Client: The site that interests me features a tryptophan on a helix, beside a group of strands. The target is a LytTR family DNA-binding domain-containing protein from Paenibacillus.

Target sequence: MEIYGVGASADGKDIQKFDLMEDVEYIKVRNKIPVFHTTKGVFYQVVTLKQLEAWLYPYGFRKLDKTNLVNIAKITKVDYENRLVYFENGSYTTVSIYKLPELKKMLEERDDIL

Starting antibody Fv: VH: QVQLVQSGAEVKKPGSSVKVSCKASGGSINQFIVSWVRQAPGQGLEWMGWIIPIGGITNYAQKFQGRVIITADESSNTAYMELNSLKSEDTAVYYCAKIDFLFLMPPPPPDPSDFYIWGQGTMVTVSS VL: DIVLTQTPLSLPVSLGDQASISCRSSQSLLDSNGVNFLHWYLQKPGQSPKLLIYKASNRASGVPDRFSGSGSGTDFTLKISRVEAEDLGVYFCSQIINFKSITFGAGTKLELK

Backbone model:
């Protein structure tokens, strides 16, 4: 699914296209704005994390901590001791202790499908 | 809930300029797109341009390119539309409108009432 | 620019009638995700336009279910199953696809016979 975000480029701030499911690893709030961390760069949208959570739930995004929304399909490993989830490029975000059981179940279900 | 309040009516002479303000409340202007649309008496709606305030990114209708300047000021939570070299055919009601960024995306989960909100309009009369 | 052609331009009705308004686009409004970026507004006399239907078929908050939108690509329809007095006014279709220009149809005036 192609979507739009605002991203810094060599030409300044511009509107960029990226694929939600293929490119987006996680979303994290920075300065009250959701920031999309993608394999094609860092982009933002002028919406709330609550709206994004509701919108992106059908596409396999889940809230793992207070300020993030994570593409479960893109997680490559979990550090359970430090409560971190990692992506292919070595980027990472956090998971709350209360979400660890759910995360483990979601990853088992994902891996059973594959 | 976002509300948009525009500046008052103006009477202008041909060749002059007008600058209409659009103040947002109930949300930051950096959280949406501001569009400007006009309506001449007894006529339809005509899009003039939009701005993404957080990025300073503008797009103008071809008809108004070179005559219109759309700006935003985060500190006052206000967008502006300036139309230069006024003619009598520029007599119209000028509207600002909020467009939610998700309005331009695949359908979000519900509460679409906030996706597209109009200001009350500003009458600009251009006469000799 | 994308041209939107509305028909009819005037639609006289009696209260309780069914009403149907057409909007035809010069280019497809269907994006790569299968979403139609065609929207409907109602402008009552002396008021700002209000969003009625967005993305072809979705009712805005507070819009009664007697309003329905349909269509895809280039051909779109707004229907009112039972016209009420509060529904009178001018209906506009509008498009906003790919962050390009925004355009409006000429409007359809829904008025009493």
């Amino acid at each position: 699914m192609e979507i739009y975000g605002v991203g810094a480029s060599a030409d300044g701030k511009d509107i960029q296209k990226f694929d939600l499911m293929e490119d987006v690893e996680y979303i994290k709030v920075r300065n009250k704005i959701p920031v999309f961390h993608t394999t094609k760069g860092v982009f933002y949208q002028v919406v709330t994390l609550k709206q994004l959570e509701a919108w992106l739930y059908p596409y396999g995004f889940r809230k793992l901590d207070k300020t993030n929304l994570v593409n479960i399909a893109k997680i490559t490993k979990v550090d359970y001791e430090n409560r971190l989830v990692y992506f292919e490029n070595g980027s990472y975000t956090t998971v709350s202790i209360y979400k660890l059981p759910e995360l483990k179940k979601m990853l088992e279900e994902r891996d059973d499908i594959l | 809930q976002v509300q948009l309040v525009q500046s008052g009516a103006e009477v202008k002479k041909p060749g002059s300029s007008v600058k209409v303000s659009c103040k947002a409340s109930g949300g930051s202007i950096n959280q949406f797109i501001v569009s400007w649309v006009r309506q001449a008496p007894g006529q339809g709606l005509e899009w003039m341009g939009w701005i993404i305030p957080i990025g300073g990114i503008t797009n103008y209708a071809q008809k108004f390119q070179g005559r219109v300047i759309i700006t935003a000021d985060e500190s006052s939570n206000t967008a502006y539309m300036e139309l230069n070299s006024l003619k009598s055919e520029d007599t119209a009601v000028y509207y600002c409108a909020k467009i939610d960024f998700l309005f331009l995306m695949p359908p979000p989960p519900p509460d679409p009432s906030d996706f597209y909100i109009w200001g009350q309009g500003t009458m600009v009369t251009v006469s000799s | 620019d994308i041209v939107l052609t509305q028909t009819p331009l005037s639609l006289p009705v009696s209260l309780g009638d069914q009403a149907s308004i057409s909007c035809r686009s010069s280019q497809s409004l269907l994006d790569s995700n299968g979403v139609n970026f065609l929207h409907w507004y109602l402008q009552k006399p002396g008021q700002s336009p209000k969003l009625l239907i967005y993305k072809a078929s979705n009712r805005a908050s507070g819009v009664p279910d007697r309003f329905s939108g349909s269509g895809s690509g280039t051909d779109f329809t707004l229907k009112i199953s039972r016209v009420e007095a509060e529904d009178l006014g001018v209906y506009f279709c509008s498009q906003i696809i790919n962050f390009k220009s925004i355009t409006f149809g000429a409007g359809t005036k829904l008025e009493l016979k």

Consultant: That is target Trp55, covered by the binder's CDR-H3. HC and LC denote the heavy and light chains, each numbered sequentially. All structures and binding outcomes here come from computation, not measurement. Each mutant is compared with the baseline, the best design so far.

Client: What does HC Gly55Met do?

Consultant: Predicted binding is unchanged. This CDR-H2 glycine only grazes target Lys13 and Tyr44. Methionine reaches target Val6 and Tyr44, and LC Lys100 gains a salt bridge to target Asp14, without net benefit.

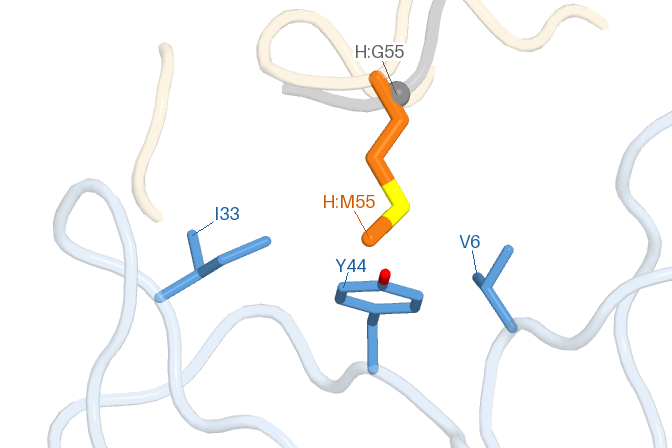
HC Gly55Met near target Val6, Ile33 and Tyr44, with the old binder overlaid on the new pose (old residue gray, new orange, target blue). Here and below, any dashes link polar atoms that lie close in one sampled model; some don't hold up in repeat predictions, and the text doesn't count them.

Client: And HC Phe101Pro?

Consultant: A predicted loss. The CDR-H3 phenylalanine rests against target Tyr4, Gly5, Gln45 and Val46. Proline leaves no reliable pose, probably because it removes that broad ring and constrains the backbone.

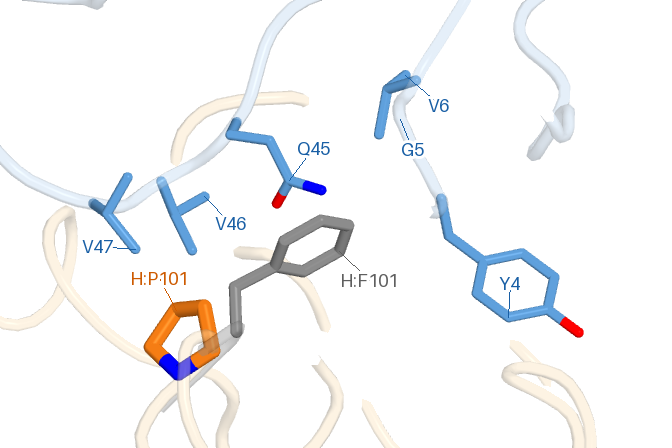
HC Phe101Pro with target Tyr4, Gly5, Val6, Gln45, Val46 and Val47.

Client: HC Leu102His with HC Pro106Leu?

Consultant: Predicted binding is reduced. In CDR-H3, the leucine covers target Val47 and Trp55, and the proline target Met1 and Ile3. The mutant cannot be placed confidently. Added polarity or a looser loop could be responsible.

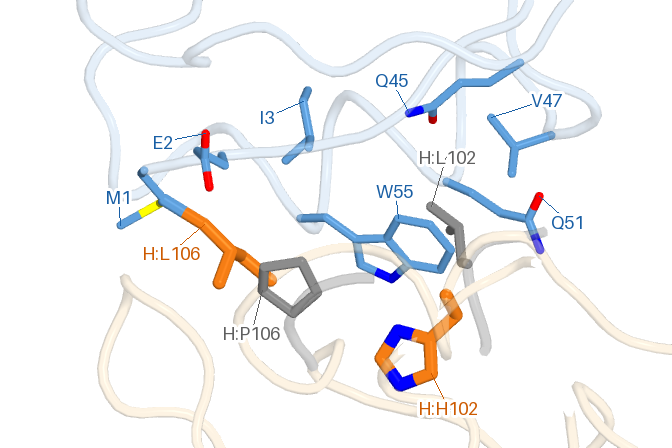
HC Leu102His and Pro106Leu with target Met1, Ile3, Val47, Trp55 and neighbors.

Client: HC Trp50Tyr with HC Gly55Leu?

Consultant: The prediction stays about level. Either ring at CDR-H2 position 50 just brushes target Ile15. Leucine meets target Val6 and Tyr44, but HC Phe101 loses target Tyr4 and LC Asn33 loses target Met1, perhaps offsetting that.

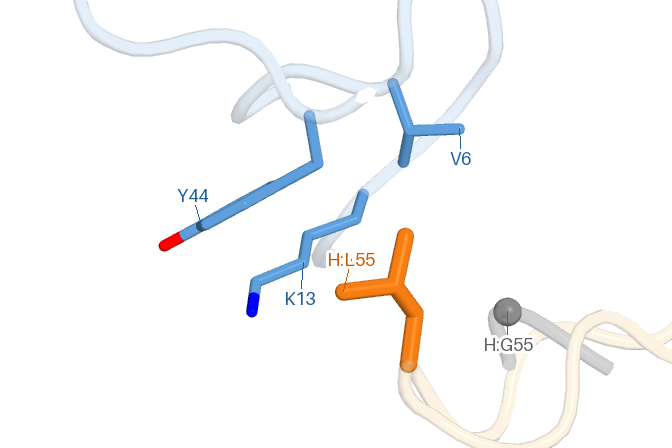
HC Gly55Leu with target Val6, Lys13 and Tyr44.

Client: What about HC Pro108Met?

Consultant: No predicted change. Both residues merely skim target Trp55, so this CDR-H3 position seems peripheral.

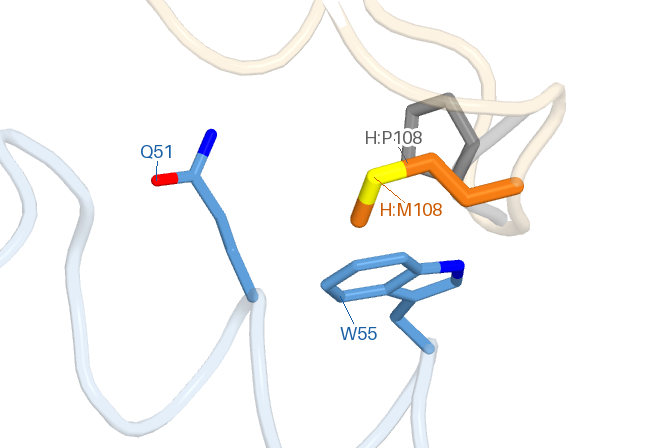
HC Pro108Met with target Gln51 and Trp55.

Client: HC Leu104Thr?

Consultant: Predicted binding is much the same. This CDR-H3 leucine has no lasting target contact. Threonine grazes target Tyr4, while LC Asn98 loses its hydrogen bond to that tyrosine, apparently at little cost.

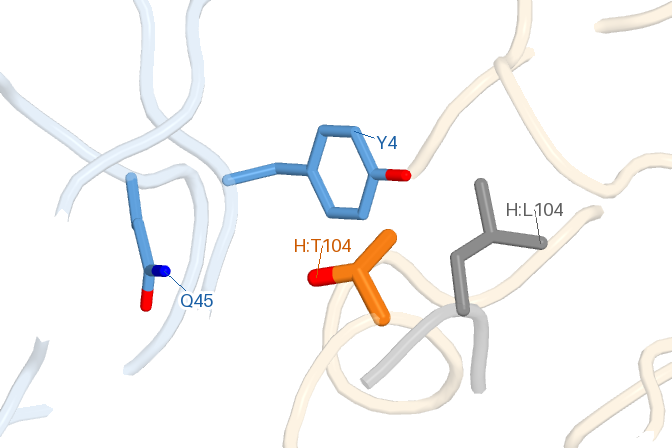
HC Leu104Thr with target Tyr4 and Gln45.

Client: How does HC Gly55Asn fare?

Consultant: It brings a predicted loss, with no dependable pose. A polar amide plausibly suits the surface around target Val6 and Tyr44 less well than methionine or leucine.

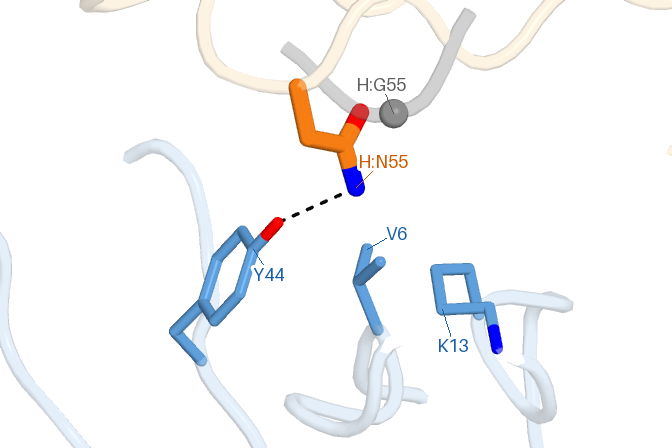
HC Gly55Asn with target Val6, Lys13 and Tyr44.

Client: LC Phe99Trp?

Consultant: Predicted binding holds steady. Both rings lie against target Tyr4 and Ile15 from CDR-L3, so the extra bulk finds no new partner. The LC Asn98 hydrogen bond to target Tyr4 disappears here too.

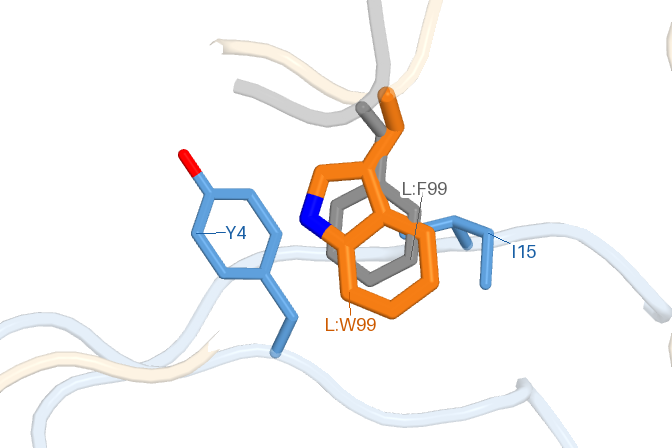
LC Phe99Trp with target Tyr4 and Ile15.

Client: HC Ile54Leu with HC Leu102Ala?

Consultant: Neither a predicted gain nor a loss. In CDR-H2, leucine keeps isoleucine's contacts with target Ile33 and Tyr44, and its backbone adds a hydrogen bond to that tyrosine. Alanine retains target Trp55 but gives up Val47. The effects may cancel.

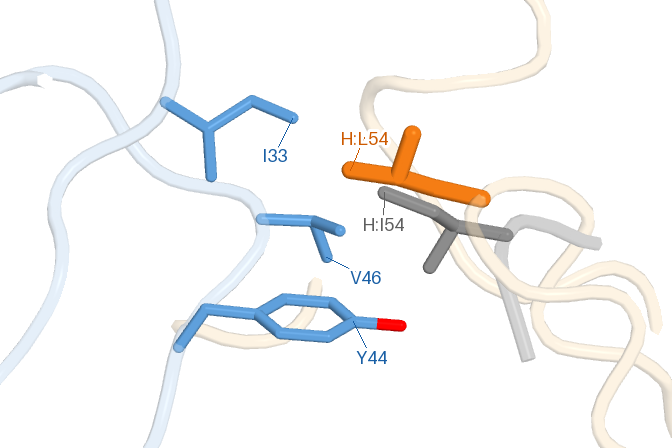
HC Ile54Leu with target Ile33, Tyr44 and Val46.

Client: And HC Leu102Ser alone?

Consultant: Predicted binding is reduced, and the pose becomes uncertain. Since alanine is tolerated in its pair, while the serine and histidine mutants suffer, polarity beside target Val47 and Trp55 seems a likelier problem than size.

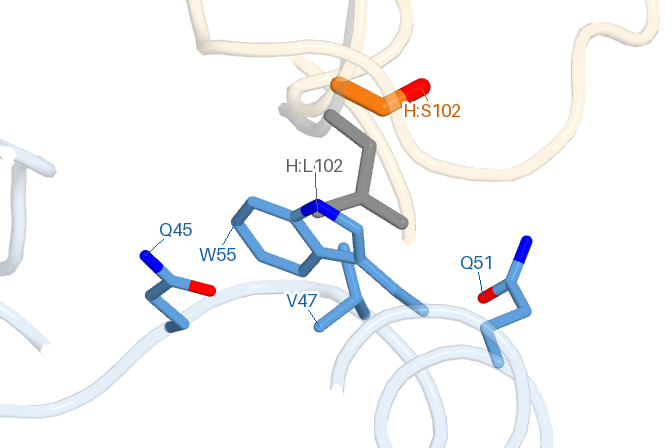
HC Leu102Ser with target Gln45, Val47, Gln51 and Trp55.

Client: LC Asn33Asp?

Consultant: A predicted loss. This CDR-L1 asparagine sits against target Met1 and hydrogen-bonds to the backbone of target Glu2. Aspartate yields no trustworthy pose, perhaps because it lacks the amide donor and brings negative charge near a glutamate.

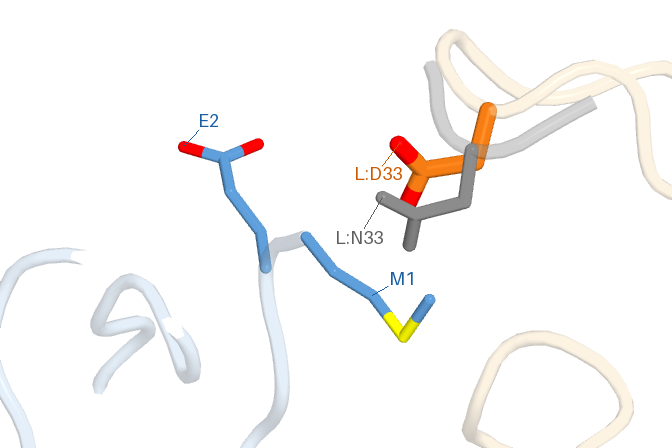
LC Asn33Asp with target Met1 and Glu2.

Client: What does HC Gly55Phe do?

Consultant: Predicted binding is improved, making this the new baseline. Phenylalanine spans target Val6, Ile33 and Tyr44, whereas methionine and leucine miss Ile33. A broad ring seems to fill this hydrophobic patch better, although HC Phe101 and LC Phe99 both lose target Tyr4.

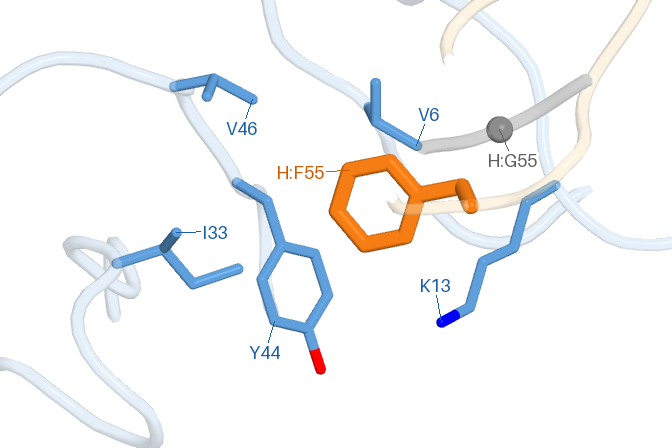
HC Gly55Phe with target Val6, Lys13, Ile33, Tyr44 and Val46.

Client: HC Trp50Leu?

Consultant: Predicted binding falls. In this baseline, tryptophan leans on target Ile15. Leucine makes no stable contact, though HC Phe101 picks up target Val6. With tyrosine tolerated earlier, this position may need an aromatic ring.

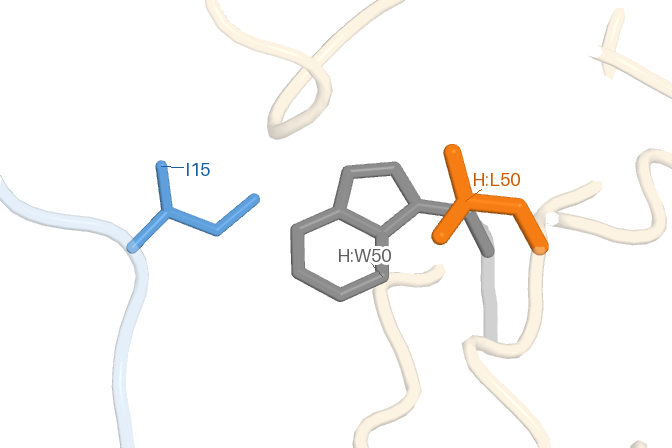
HC Trp50Leu with target Ile15.

Client: HC Phe55Ile, Pro106Met and Pro110Tyr together?

Consultant: A large predicted loss, leaving no credible pose. The ring over target Val6, Ile33 and Tyr44 goes, as do CDR-H3 prolines touching target Ile3 (position 106) and target Ala54 and Trp55 (position 110). No single mutation can be blamed.

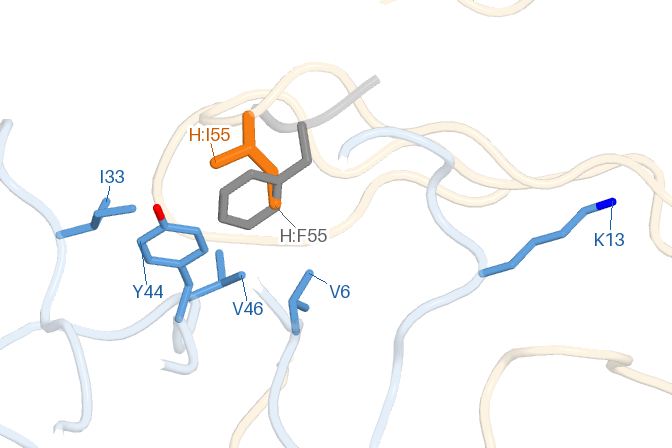
HC Phe55Ile with target Val6, Lys13, Ile33, Tyr44 and Val46.

Client: HC Phe101Trp?

Consultant: This gives a predicted gain and becomes the baseline. Phenylalanine here rests only on target Val46, whereas tryptophan reaches target Gly5, Val6, Ile15, Gln45, Val46 and Val47. The larger ring probably fills space left open by the target's glycine. HC Ile57 also gains target Val6 and LC Phe99 regains target Tyr4, while HC Pro110 and LC Asn33 lose some packing.

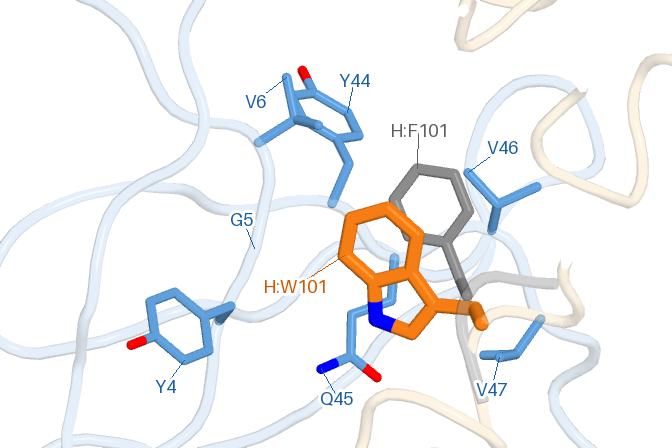
HC Phe101Trp with target Tyr4, Gly5, Val6 and Tyr44 through Val47.

Client: HC Pro107Tyr with LC Phe99Tyr?

Consultant: Predicted binding is improved, and both carry forward. The CDR-H3 proline only skims target Trp55 and Tyr59. Its replacement contacts target Met1 and makes a backbone hydrogen bond to target Trp55. LC Tyr99 keeps target Tyr4 and Ile15, adding a hydrogen bond to the latter's backbone, while HC Phe55 loses target Ile33. Either tyrosine could explain the gain.

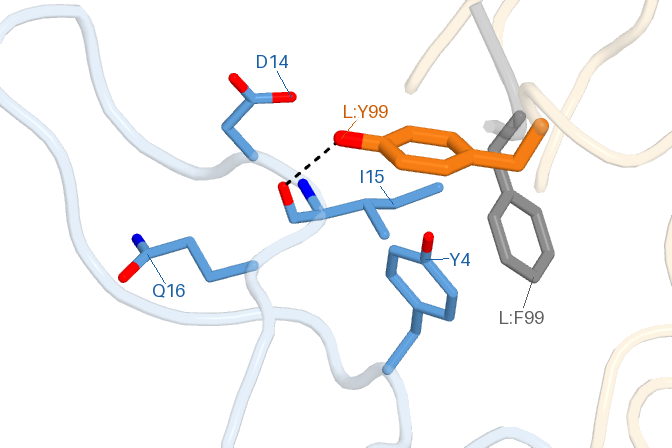
LC Phe99Tyr with target Tyr4, Asp14, Ile15 and Gln16.

Client: HC Ile54Val, HC Pro108Asn and LC Tyr99Phe?

Consultant: Together they produce a predicted gain and form the new baseline. Valine loosens contact with target Ile33 and Val46, asparagine drops proline's faint touch on target Trp55, and phenylalanine forfeits the hydrogen bond to target Ile15. Those losses cannot explain the result. Repacking might: HC Phe55 recovers target Ile33, and HC Pro106 and Tyr107 settle against target Trp55, though a few other contacts go.

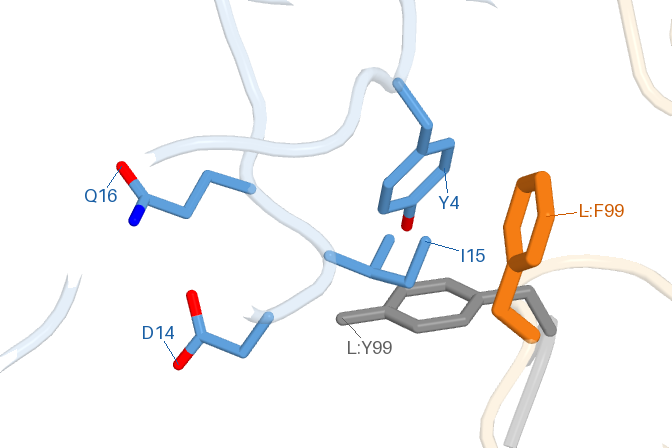
LC Tyr99Phe with target Tyr4, Asp14, Ile15 and Gln16.

Client: Which design is best overall?

Consultant: That one, with a confidently modelled interface and a large predicted gain over the start. It carries HC Ile54Val, Gly55Phe, Phe101Trp, Pro107Tyr and Pro108Asn, with the LC back at its starting sequence.

Final design: VH: QVQLVQSGAEVKKPGSSVKVSCKASGGSINQFIVSWVRQAPGQGLEWMGWIIPVFGITNYAQKFQGRVIITADESSNTAYMELNSLKSEDTAVYYCAKIDWLFLMPYNPPDPSDFYIWGQGTMVTVSS VL: DIVLTQTPLSLPVSLGDQASISCRSSQSLLDSNGVNFLHWYLQKPGQSPKLLIYKASNRASGVPDRFSGSGSGTDFTLKISRVEAEDLGVYFCSQIINFKSITFGAGTKLELK

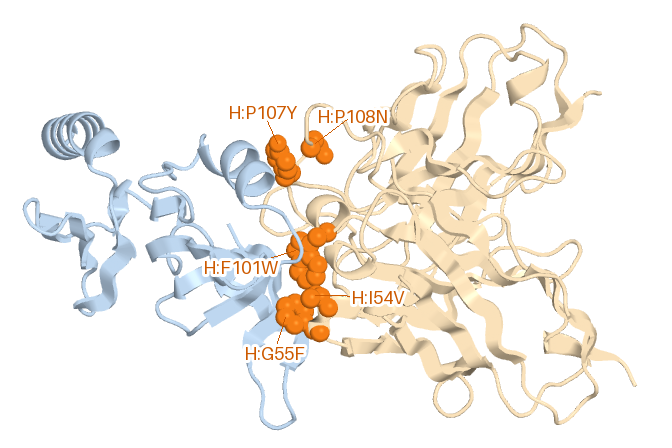
The final complex, with the target pale blue, the binder pale orange and side chains differing from the start as orange spheres.

Client: So what does this target want from a binder?

Consultant: The predictions favor broad aromatic rings on its hydrophobic patches. The clearest cases, each isolated by a single mutation, are HC Phe55 over target Val6, Ile33 and Tyr44, and HC Trp101 over target Gly5 and Gln45 through Val47.

Around target Trp55, they favor a nonpolar residue at HC 102, accompanied by HC Met105, Pro106 and Tyr107, though that tyrosine is never assessed alone. Aromatics suit HC 50 and LC 99, near target Ile15. At target Glu2, LC Ser32 and Asn33 supply neutral hydrogen-bonding groups. HC 104 and 108 appear permissive.

They disfavor polar residues at HC 55 and 102, proline at HC 101, leucine at HC 50 and negative charge at LC 33. Replacing HC Pro106 also looks risky, although both predicted losses involve other mutations.